Engineer: The target is an aspartyl protease from Chloroflexota, possibly just one domain of it: MEPGAMGFVHVNIRLSNPSEPDRAEEVNVLVDTGATLSVFPSGLLDRLGIQRTGQRRLRGFGGVIMRATGTVNLTYGGEVAGVTAVFGEDSDPTVMGVTALESLGFNVNPVAGGLDRVEMLI

The starting binder is a nanobody: QVQLQESGGGLVQAGGSLRLSCAASGTISSFYIMGWYRQAPGKERELVAGIIYDGSTFYADSVKSRFTISRDNAKNTVYLQMNSLKPEDTAVYYCAAQRGFFSDELYWGQGTQVTVSS

In silico complex, binder last:
């Protein structure tokens, strides 16, 4: 169960091209535990050389839409994860979704306004 | 489990005003977007207005400048102030909520009837 009005957190992450690791940009993102996939601006992903390799049907507030997807590396807190990300249109927010959060090994701490590292257990 | 309860619908003469409310209760206490849809007889359900967690708002062109959406995060409640109502605004108004951007599921209220008489 999430806390009331203060459940949303922003963090800075580094996005990079898995095939060209030096091709990277910093971005501020909303950590969105209600979203499965991360969404980044198409222009940003294009600058990084991320290829559109898939599509997904996504439920937005105004209906179901199609968006392109690709693979991007995310770096936060010394952790790196390769994830599927959505190529966002101008009206889409920039968000880090649950798959990225779990792959990086962090949970949201809404009281502190950041992310807490999760102990990895196998 | 999420429940959305609308209120404030009714019969009003053209040019009049109504204020709709939608209170969210249940296990989810934070929604990325809350807002309103409406459906007139014989028509498809259409987006009316929405408010994002950060206070940003958006409106269908047909209601822009006449309707104002607002949110009380502490009460997990959204409001739709409807001014200068027209017969064309007659519809069942549904509250809708989405937990995160591009979530798998929208949550819906049961609807409240708004009738605008000429």
């Amino acid at each position: 169960m999430e806390p009331g009005a203060m459940g949303f957190v922003h963090v800075n992450i580094r996005l990079s091209n898995p095939s060209e690791p030096d091709r990277a940009e910093e971005v501020n993102v909303l950590v969105d535990t209600g979203a499965t996939l991360s969404v980044f601006p198409s222009g940003l992903l294009d600058r990084l050389g991320i290829q559109r390799t898939g599509q997904r049907r996504l439920r937005g507030f105004g209906g179901v839409i199609m968006r392109a997807t690709g693979t991007v590396n995310l770096t936060y807190g010394g952790e790196v994860a390769g994830v599927t990300a959505v190529f966002g249109e101008d009206s889409d927010p920039t968000v880090m979704g649950v798959t990225a959060l779990e792959s990086l090994g962090f949970n949201v701490n809404p009281v502190a306004g950041g992310l807490d590292r999760v102990e990895m257990l196998i | 489990q999420v429940q959305l309860q609308e209120s404030g619908g009714g019969l009003v003469q053209a040019g009049g005003s109504l204020r709709l409310s939608c209170a969210a209760s249940g296990t989810i206490s934070s929604f990325y977007i809350m807002g309103w849809y409406r459906q007139a007889p014989g028509k498809e359900r259409e987006l009316v207005a929405g408010i994002i967690y950060d206070g940003s708002t958006f409106y269908a062109d047909s209601v822009k400048s006449r309707f104002t959406i607002s949110r009380d995060n502490a009460k997990n409640t959204v409001y739709l102030q409807m001014n200068s109502l027209k017969p064309e605004d007659t519809a069942v108004y549904y509250c809708a909520a989405q937990r995160g951007f591009f979530s798998d599921e929208l949550y819906w209220g049961q609807g409240t009837q708004v009738t605008v008489s000429s």

Where do they meet, numbering each chain sequentially?

Analyst: The target's Phe61, on a loop, is surrounded by binder residues Ile33, Tyr37, Leu47, Phe58, Ala96, Gln98 and Leu106. The binder's CDR3 loop reaches target Asp32, Gly34 and a hydrophobic patch including Val39, Leu58 and Ile65. CDR1 and CDR2 cover target Phe8, His10, Leu30 and Pro93. All structures and outcomes here are computational estimates, not measurements.

Engineer: Each trial mutates the baseline, the best design so far. Does Y32F improve affinity for the target?

Analyst: No, predicted affinity is steady. In CDR1, Phe32 keeps tyrosine's contacts with target Leu30 and Pro93 and adds Phe8. The hydroxyl seems dispensable, but the baseline stays as it is.

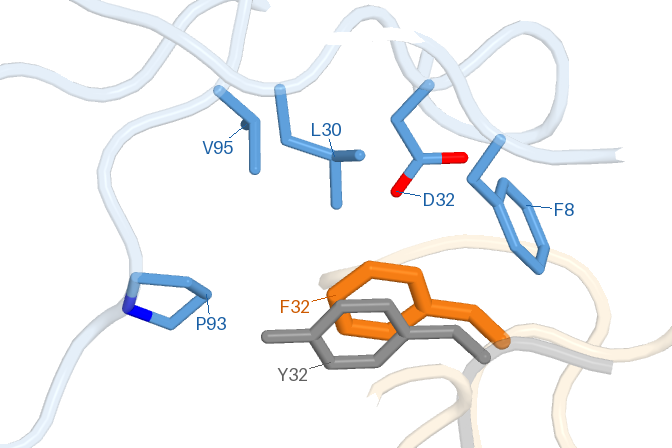
Y32F beside target Phe8, Leu30 and Pro93, with the old side chain gray, the new one orange and target residues blue. Throughout, dashed lines are the polar contacts of just the one model drawn; a bond that most other predictions lack is treated as absent in the text.

Engineer: Estimate whether S30R improves, impairs or maintains binding.

Analyst: It likely maintains binding. Serine and arginine both rest against target Phe8 from CDR1, and the added charge finds no partner. Ser30 stays.

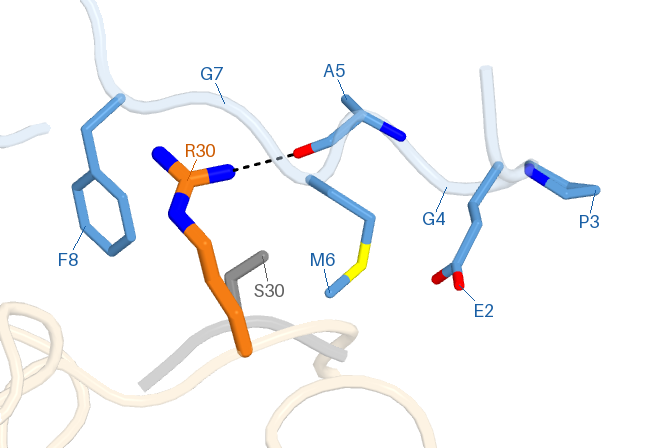
S30R near target Met6, Gly7 and Phe8.

Engineer: What's the binding verdict on I33T?

Analyst: Favorable: stronger predicted binding. This CDR1 residue touches target Phe61 before and after. Elsewhere, binder Ser103 gains a backbone hydrogen bond with target Arg59, while binder Phe101 loses target Val39. The smaller, more polar threonine may let the loops settle differently. I33T enters the baseline.

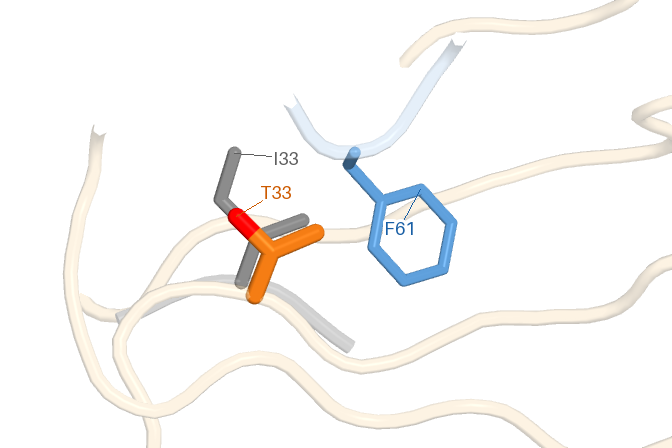
I33T next to target Phe61.

Engineer: Predict which way Y53M shifts affinity.

Analyst: Downward; affinity likely drops. Tyr53 in CDR2 spans target Phe8 and Leu30, whereas methionine reaches only Phe8. A broad ring probably covers this surface better than a flexible chain, so Tyr53 stays.

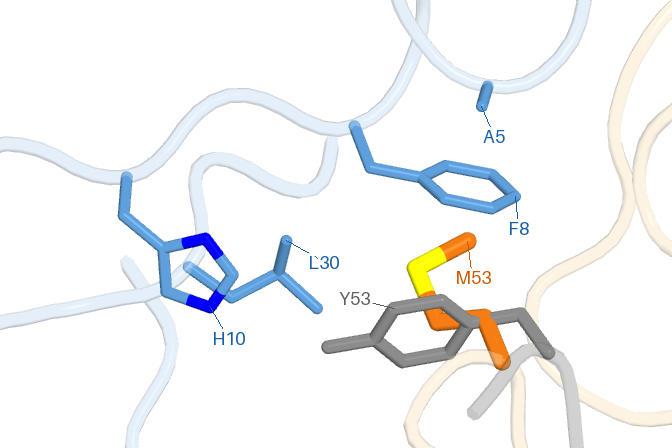
Y53M with target Phe8, His10 and Leu30.

Engineer: Could F101E give the binder a tighter hold?

Analyst: No, the predicted hold is looser. Phe101 in CDR3 lies against target Asp92 and Pro93. Glutamate keeps the Pro93 contact and the backbone hydrogen bond to target Asp32, but brings negative charge near Asp92, which probably repels it. The binder's Ser103 also loses its bond to Arg59. Phe101 stays.

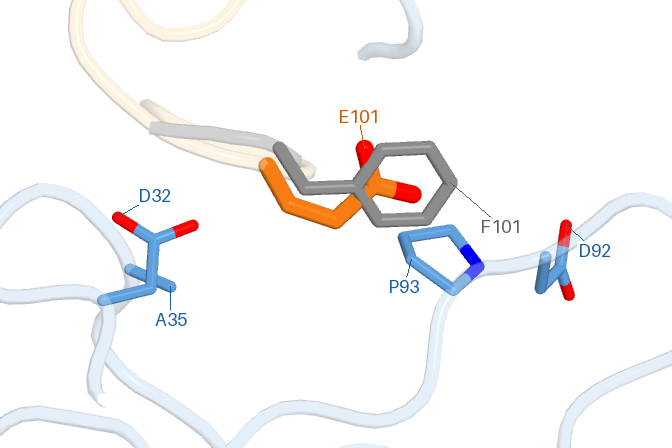
F101E among target Asp32, Asp92 and Pro93.

Engineer: Does F102G improve affinity?

Analyst: No, computed affinity is about the same. Phe102 in CDR3 covers target Val39, Leu58, Gly60 and Ile65, while glycine only grazes Leu58 and Arg59. Binder Phe101 regains Val39, but binder Gln98 loses its contacts with target Gly60 and Phe61. The contacts don't explain why so much loss costs so little. The baseline is unchanged.

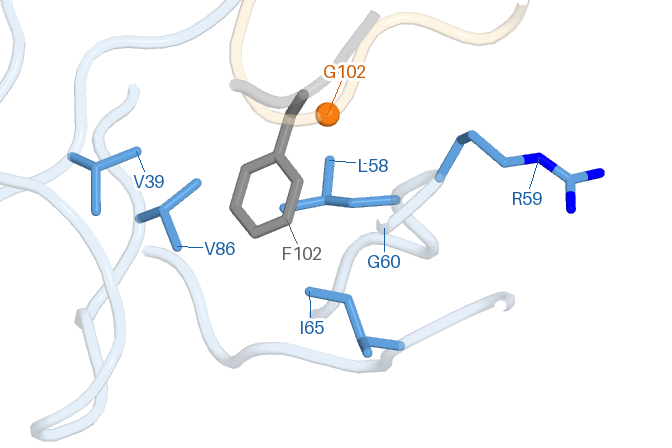
F102G facing target Val39, Leu58, Gly60 and Ile65.

Engineer: Estimate the effect of R99K on binding.

Analyst: Binding is likely maintained. Both long, positive side chains lie against target Gly34 from CDR3, so they appear interchangeable. Arg99 stays.

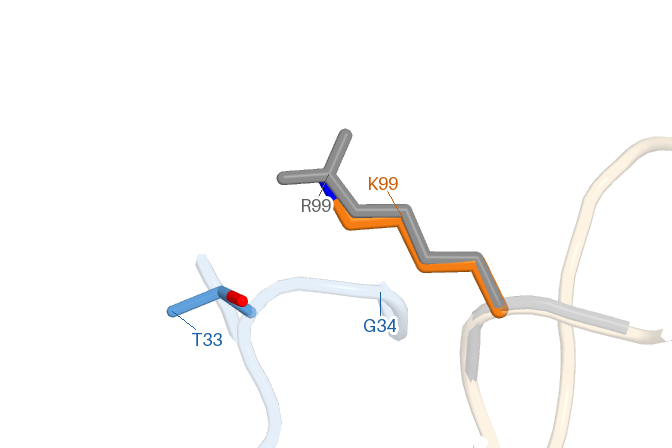
R99K alongside target Thr33 and Gly34.

Engineer: What's the verdict on F102L?

Analyst: Favorable: binding is predicted to strengthen. Leucine keeps target Leu58 and Ile65 but gives up Val39 and Gly60. Binder Phe101 picks up Val39, and binder Tyr53 touches and hydrogen-bonds to target His10, though the Ser103 bond to Arg59 goes. Leucine may fill this patch while leaving its neighbor more room. F102L joins the baseline.

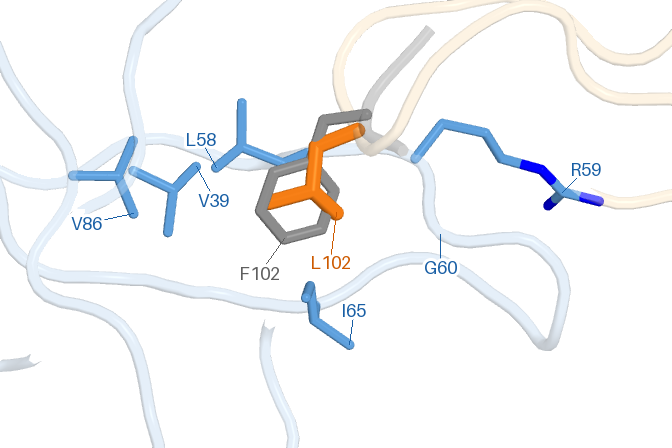
F102L near target Val39, Leu58 and Ile65.

Engineer: In which direction does G100D move affinity?

Analyst: Sharply downward, in the prediction. Gly100 in CDR3 just brushes target Asp32, Gly34 and Ala35. Aspartate presses on Gly34 and sets its charge beside Asp32. Binder Gln98 loses its hydrogen bonds to the backbone of target Arg59 and Phe61, and binder Leu102 loses Ile65. Repulsion and crowding are plausible causes. Gly100 stays.

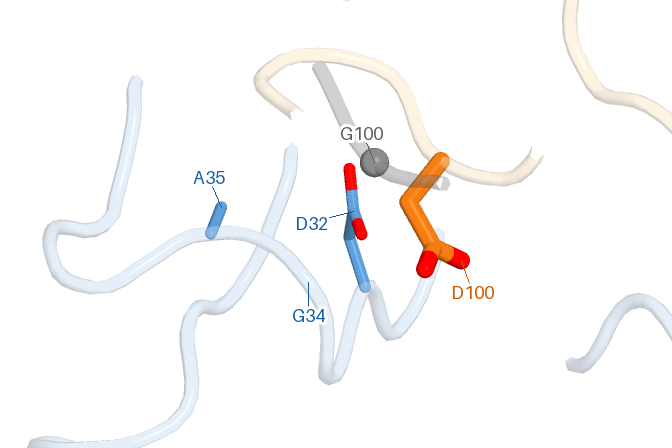
G100D beside target Asp32, Gly34 and Ala35.

Engineer: Could S103R tighten the hold?

Analyst: No, the modelled hold loosens. Ser103 in CDR3 has only a faint contact with target Arg59. Arginine hydrogen-bonds to the backbone of target Gly34, but binder Tyr53 loses His10. Accommodating the long chain may shift the binder. Ser103 stays.

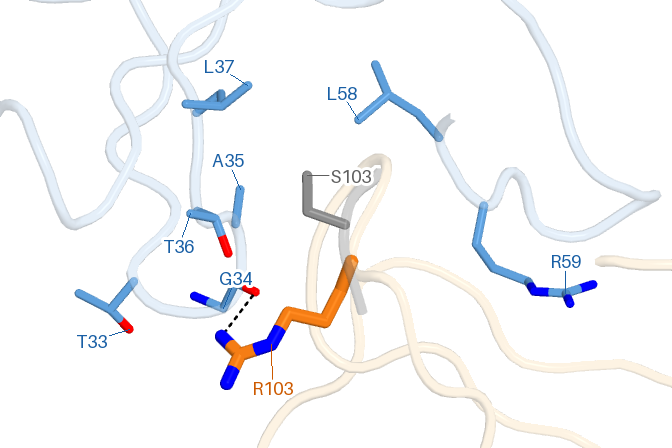
S103R with target Gly34 and Arg59.

Engineer: Does Q98W improve affinity?

Analyst: No, predicted affinity drops steeply. Gln98 in CDR3 hydrogen-bonds to the backbone of target Arg59 and Phe61. Tryptophan still touches Phe61 but makes neither bond, and binder Leu106 and Tyr53 lose Phe61 and His10, respectively. A bulky ring seems a poor substitute for the amide, so Gln98 stays.

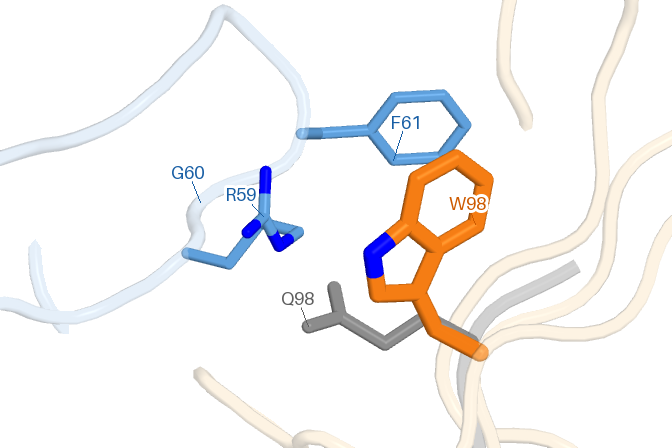
Q98W against target Arg59, Gly60 and Phe61.

Engineer: Estimate whether S103P helps, harms or maintains binding.

Analyst: It likely harms binding severely. Proline, like serine, makes little contact, skimming target Gly34 and Arg59, but binder Gln98 loses its hydrogen bond to Arg59. Proline's restricted backbone may distort CDR3. The baseline keeps serine.

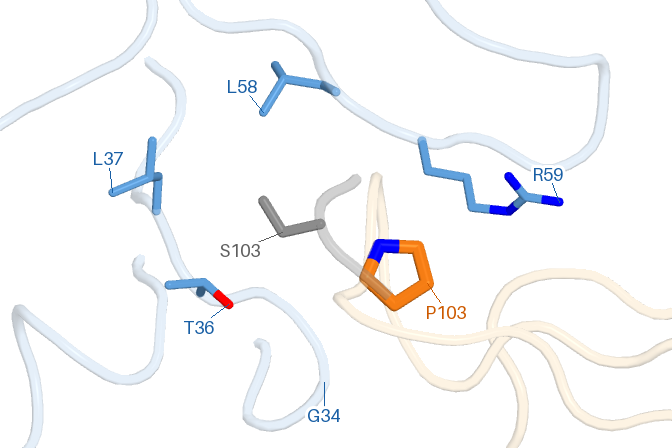
S103P near target Gly34 and Arg59.

Engineer: What's the binding verdict on Y32V?

Analyst: Favorable: stronger computed binding. Valine gives up tyrosine's packing on target Leu30 and Pro93, and only brushes Phe8, Leu30 and Asp32. The gains lie elsewhere: binder Leu47 meets target Gly62, Ile52 meets Pro93, and Asn73 meets Phe8. Removing the ring may let the binder sit closer. Y32V is carried forward.

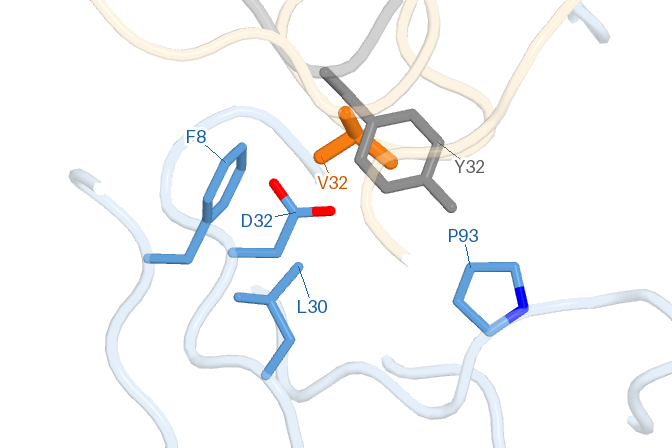
Y32V with target Phe8, Leu30, Asp32 and Pro93.

Engineer: Predict the direction for S30V.

Analyst: Neither; affinity is likely unchanged. Binder Ser30 now touches target Gly7 and Phe8 and hydrogen-bonds to the Gly7 backbone. Valine keeps the packing without that bond, while binder Ser103 gains one to target Gly34. The position seems tolerant, and serine stays.

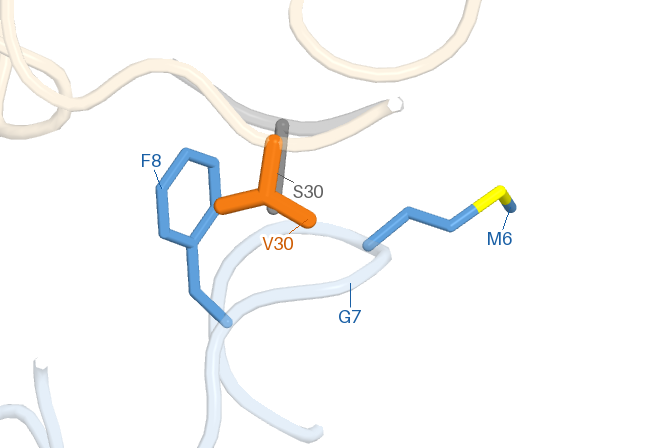
S30V beside target Gly7 and Phe8.

Engineer: Could G100R give a tighter hold?

Analyst: No, a far looser one is predicted. Where glycine scarcely makes contact, arginine lies against target Asp32 and Gly34 and forms a salt bridge with Asp32. Despite some new contacts around target Pro93, binder Leu47, Tyr53 and Asn73 lose their Gly62 contact, His10 bond and Phe8 contact. With both charges faring badly, the position probably needs glycine's small size or flexibility. Gly100 stays.

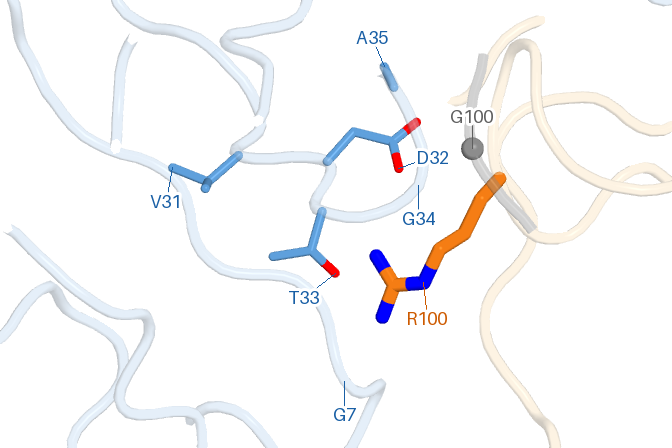
G100R near target Asp32 and Gly34.

Engineer: Does F101L improve affinity?

Analyst: No, predicted affinity falls a long way. Binder Phe101 by now touches target Val39, Asp92, Pro93 and Val95, and its backbone hydrogen-bonds to Asp32. Leucine retains only Val39, and binder Leu102 loses Ile65. Hydrophobicity alone seems insufficient without the ring's reach. Phe101 stays.

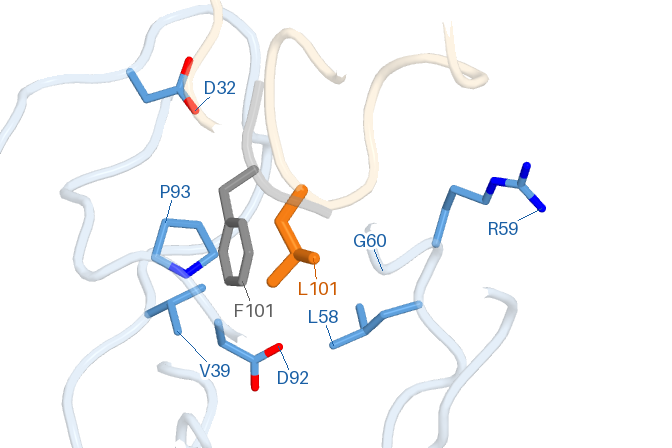
F101L among target Asp32, Val39, Asp92 and Pro93.

Engineer: Estimate what L102V does to binding.

Analyst: It likely impairs binding greatly. Valine keeps target Leu58 but falls short of Ile65, and binder Phe101 loses target Val95. Size alone can't explain this, since glycine matched phenylalanine earlier. Branching next to the backbone may suit this loop poorly. Leu102 stays.

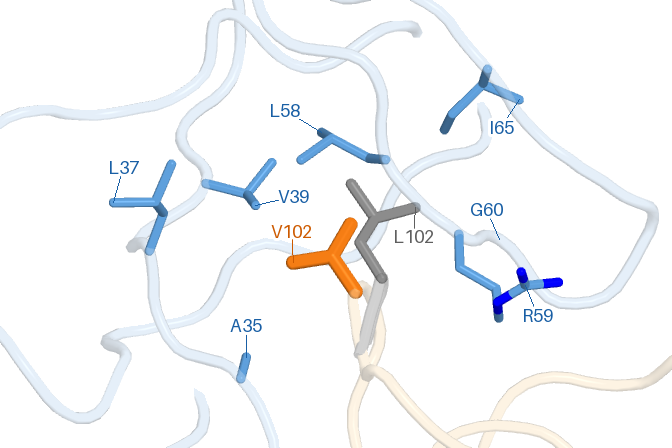
L102V facing target Leu58 and Ile65.

Engineer: What's the verdict on T33I?

Analyst: Unfavorable: weaker predicted binding. Either residue touches target Phe61. With isoleucine back, binder Phe101 gains target Leu30 and Leu102 gains Val39, but the contacts that Leu47, Ile52 and Asn73 acquired with Y32V disappear. Threonine probably permits a better overall seating, and it stays.

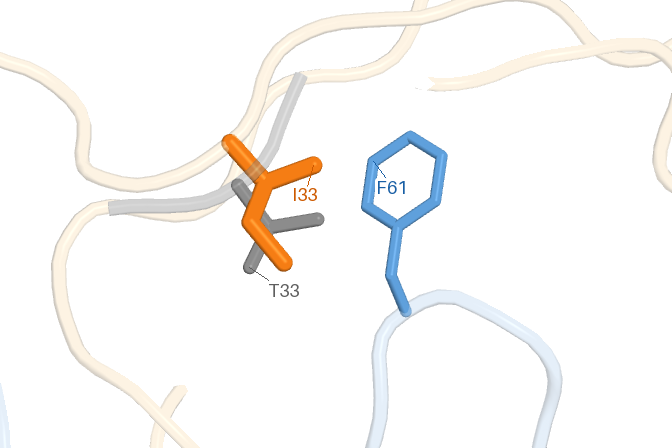
T33I next to target Phe61.

Engineer: Which design comes out best?

Analyst: The one carrying I33T, F102L and Y32V: QVQLQESGGGLVQAGGSLRLSCAASGTISSFVTMGWYRQAPGKERELVAGIIYDGSTFYADSVKSRFTISRDNAKNTVYLQMNSLKPEDTAVYYCAAQRGFLSDELYWGQGTQVTVSS

It is predicted to bind far better than the starting design, with a confidently modelled interface.

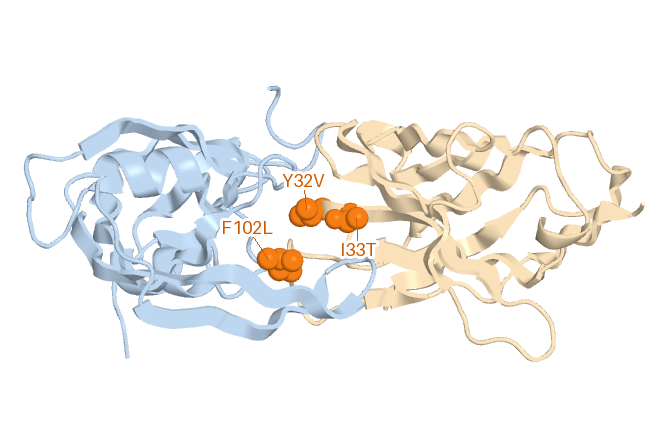
The final complex, with the target pale blue, the binder pale orange and the side chains that differ from the start as orange spheres.

Engineer: What does this target want from a binder?

Analyst: The predictions favor enclosing target Phe61 with mostly hydrophobic side chains, with binder Tyr37 and Gln98 hydrogen-bonding to that loop's backbone. They favor aromatic rings at binder position 53, over target Phe8, His10 and Leu30, and at 101, across Val39, Asp92, Pro93 and Val95. Leucine does best at 102, against target Leu58 and Ile65. The final model also pairs binder Asp104 with target Arg59, though no trial tests that salt bridge.

Elsewhere on the binder, smaller residues are favored: valine at 32, threonine at 33, glycine at 100 and serine at 103. Positions 30 and 99 tolerate the substitutions tried. The predictions argue against negative charge near target Asp32 or Asp92, bulk at binder 98 or 100, valine at 102, and proline or arginine at 103. A new local contact, even a salt bridge, can come with weaker predicted binding when contacts elsewhere are lost.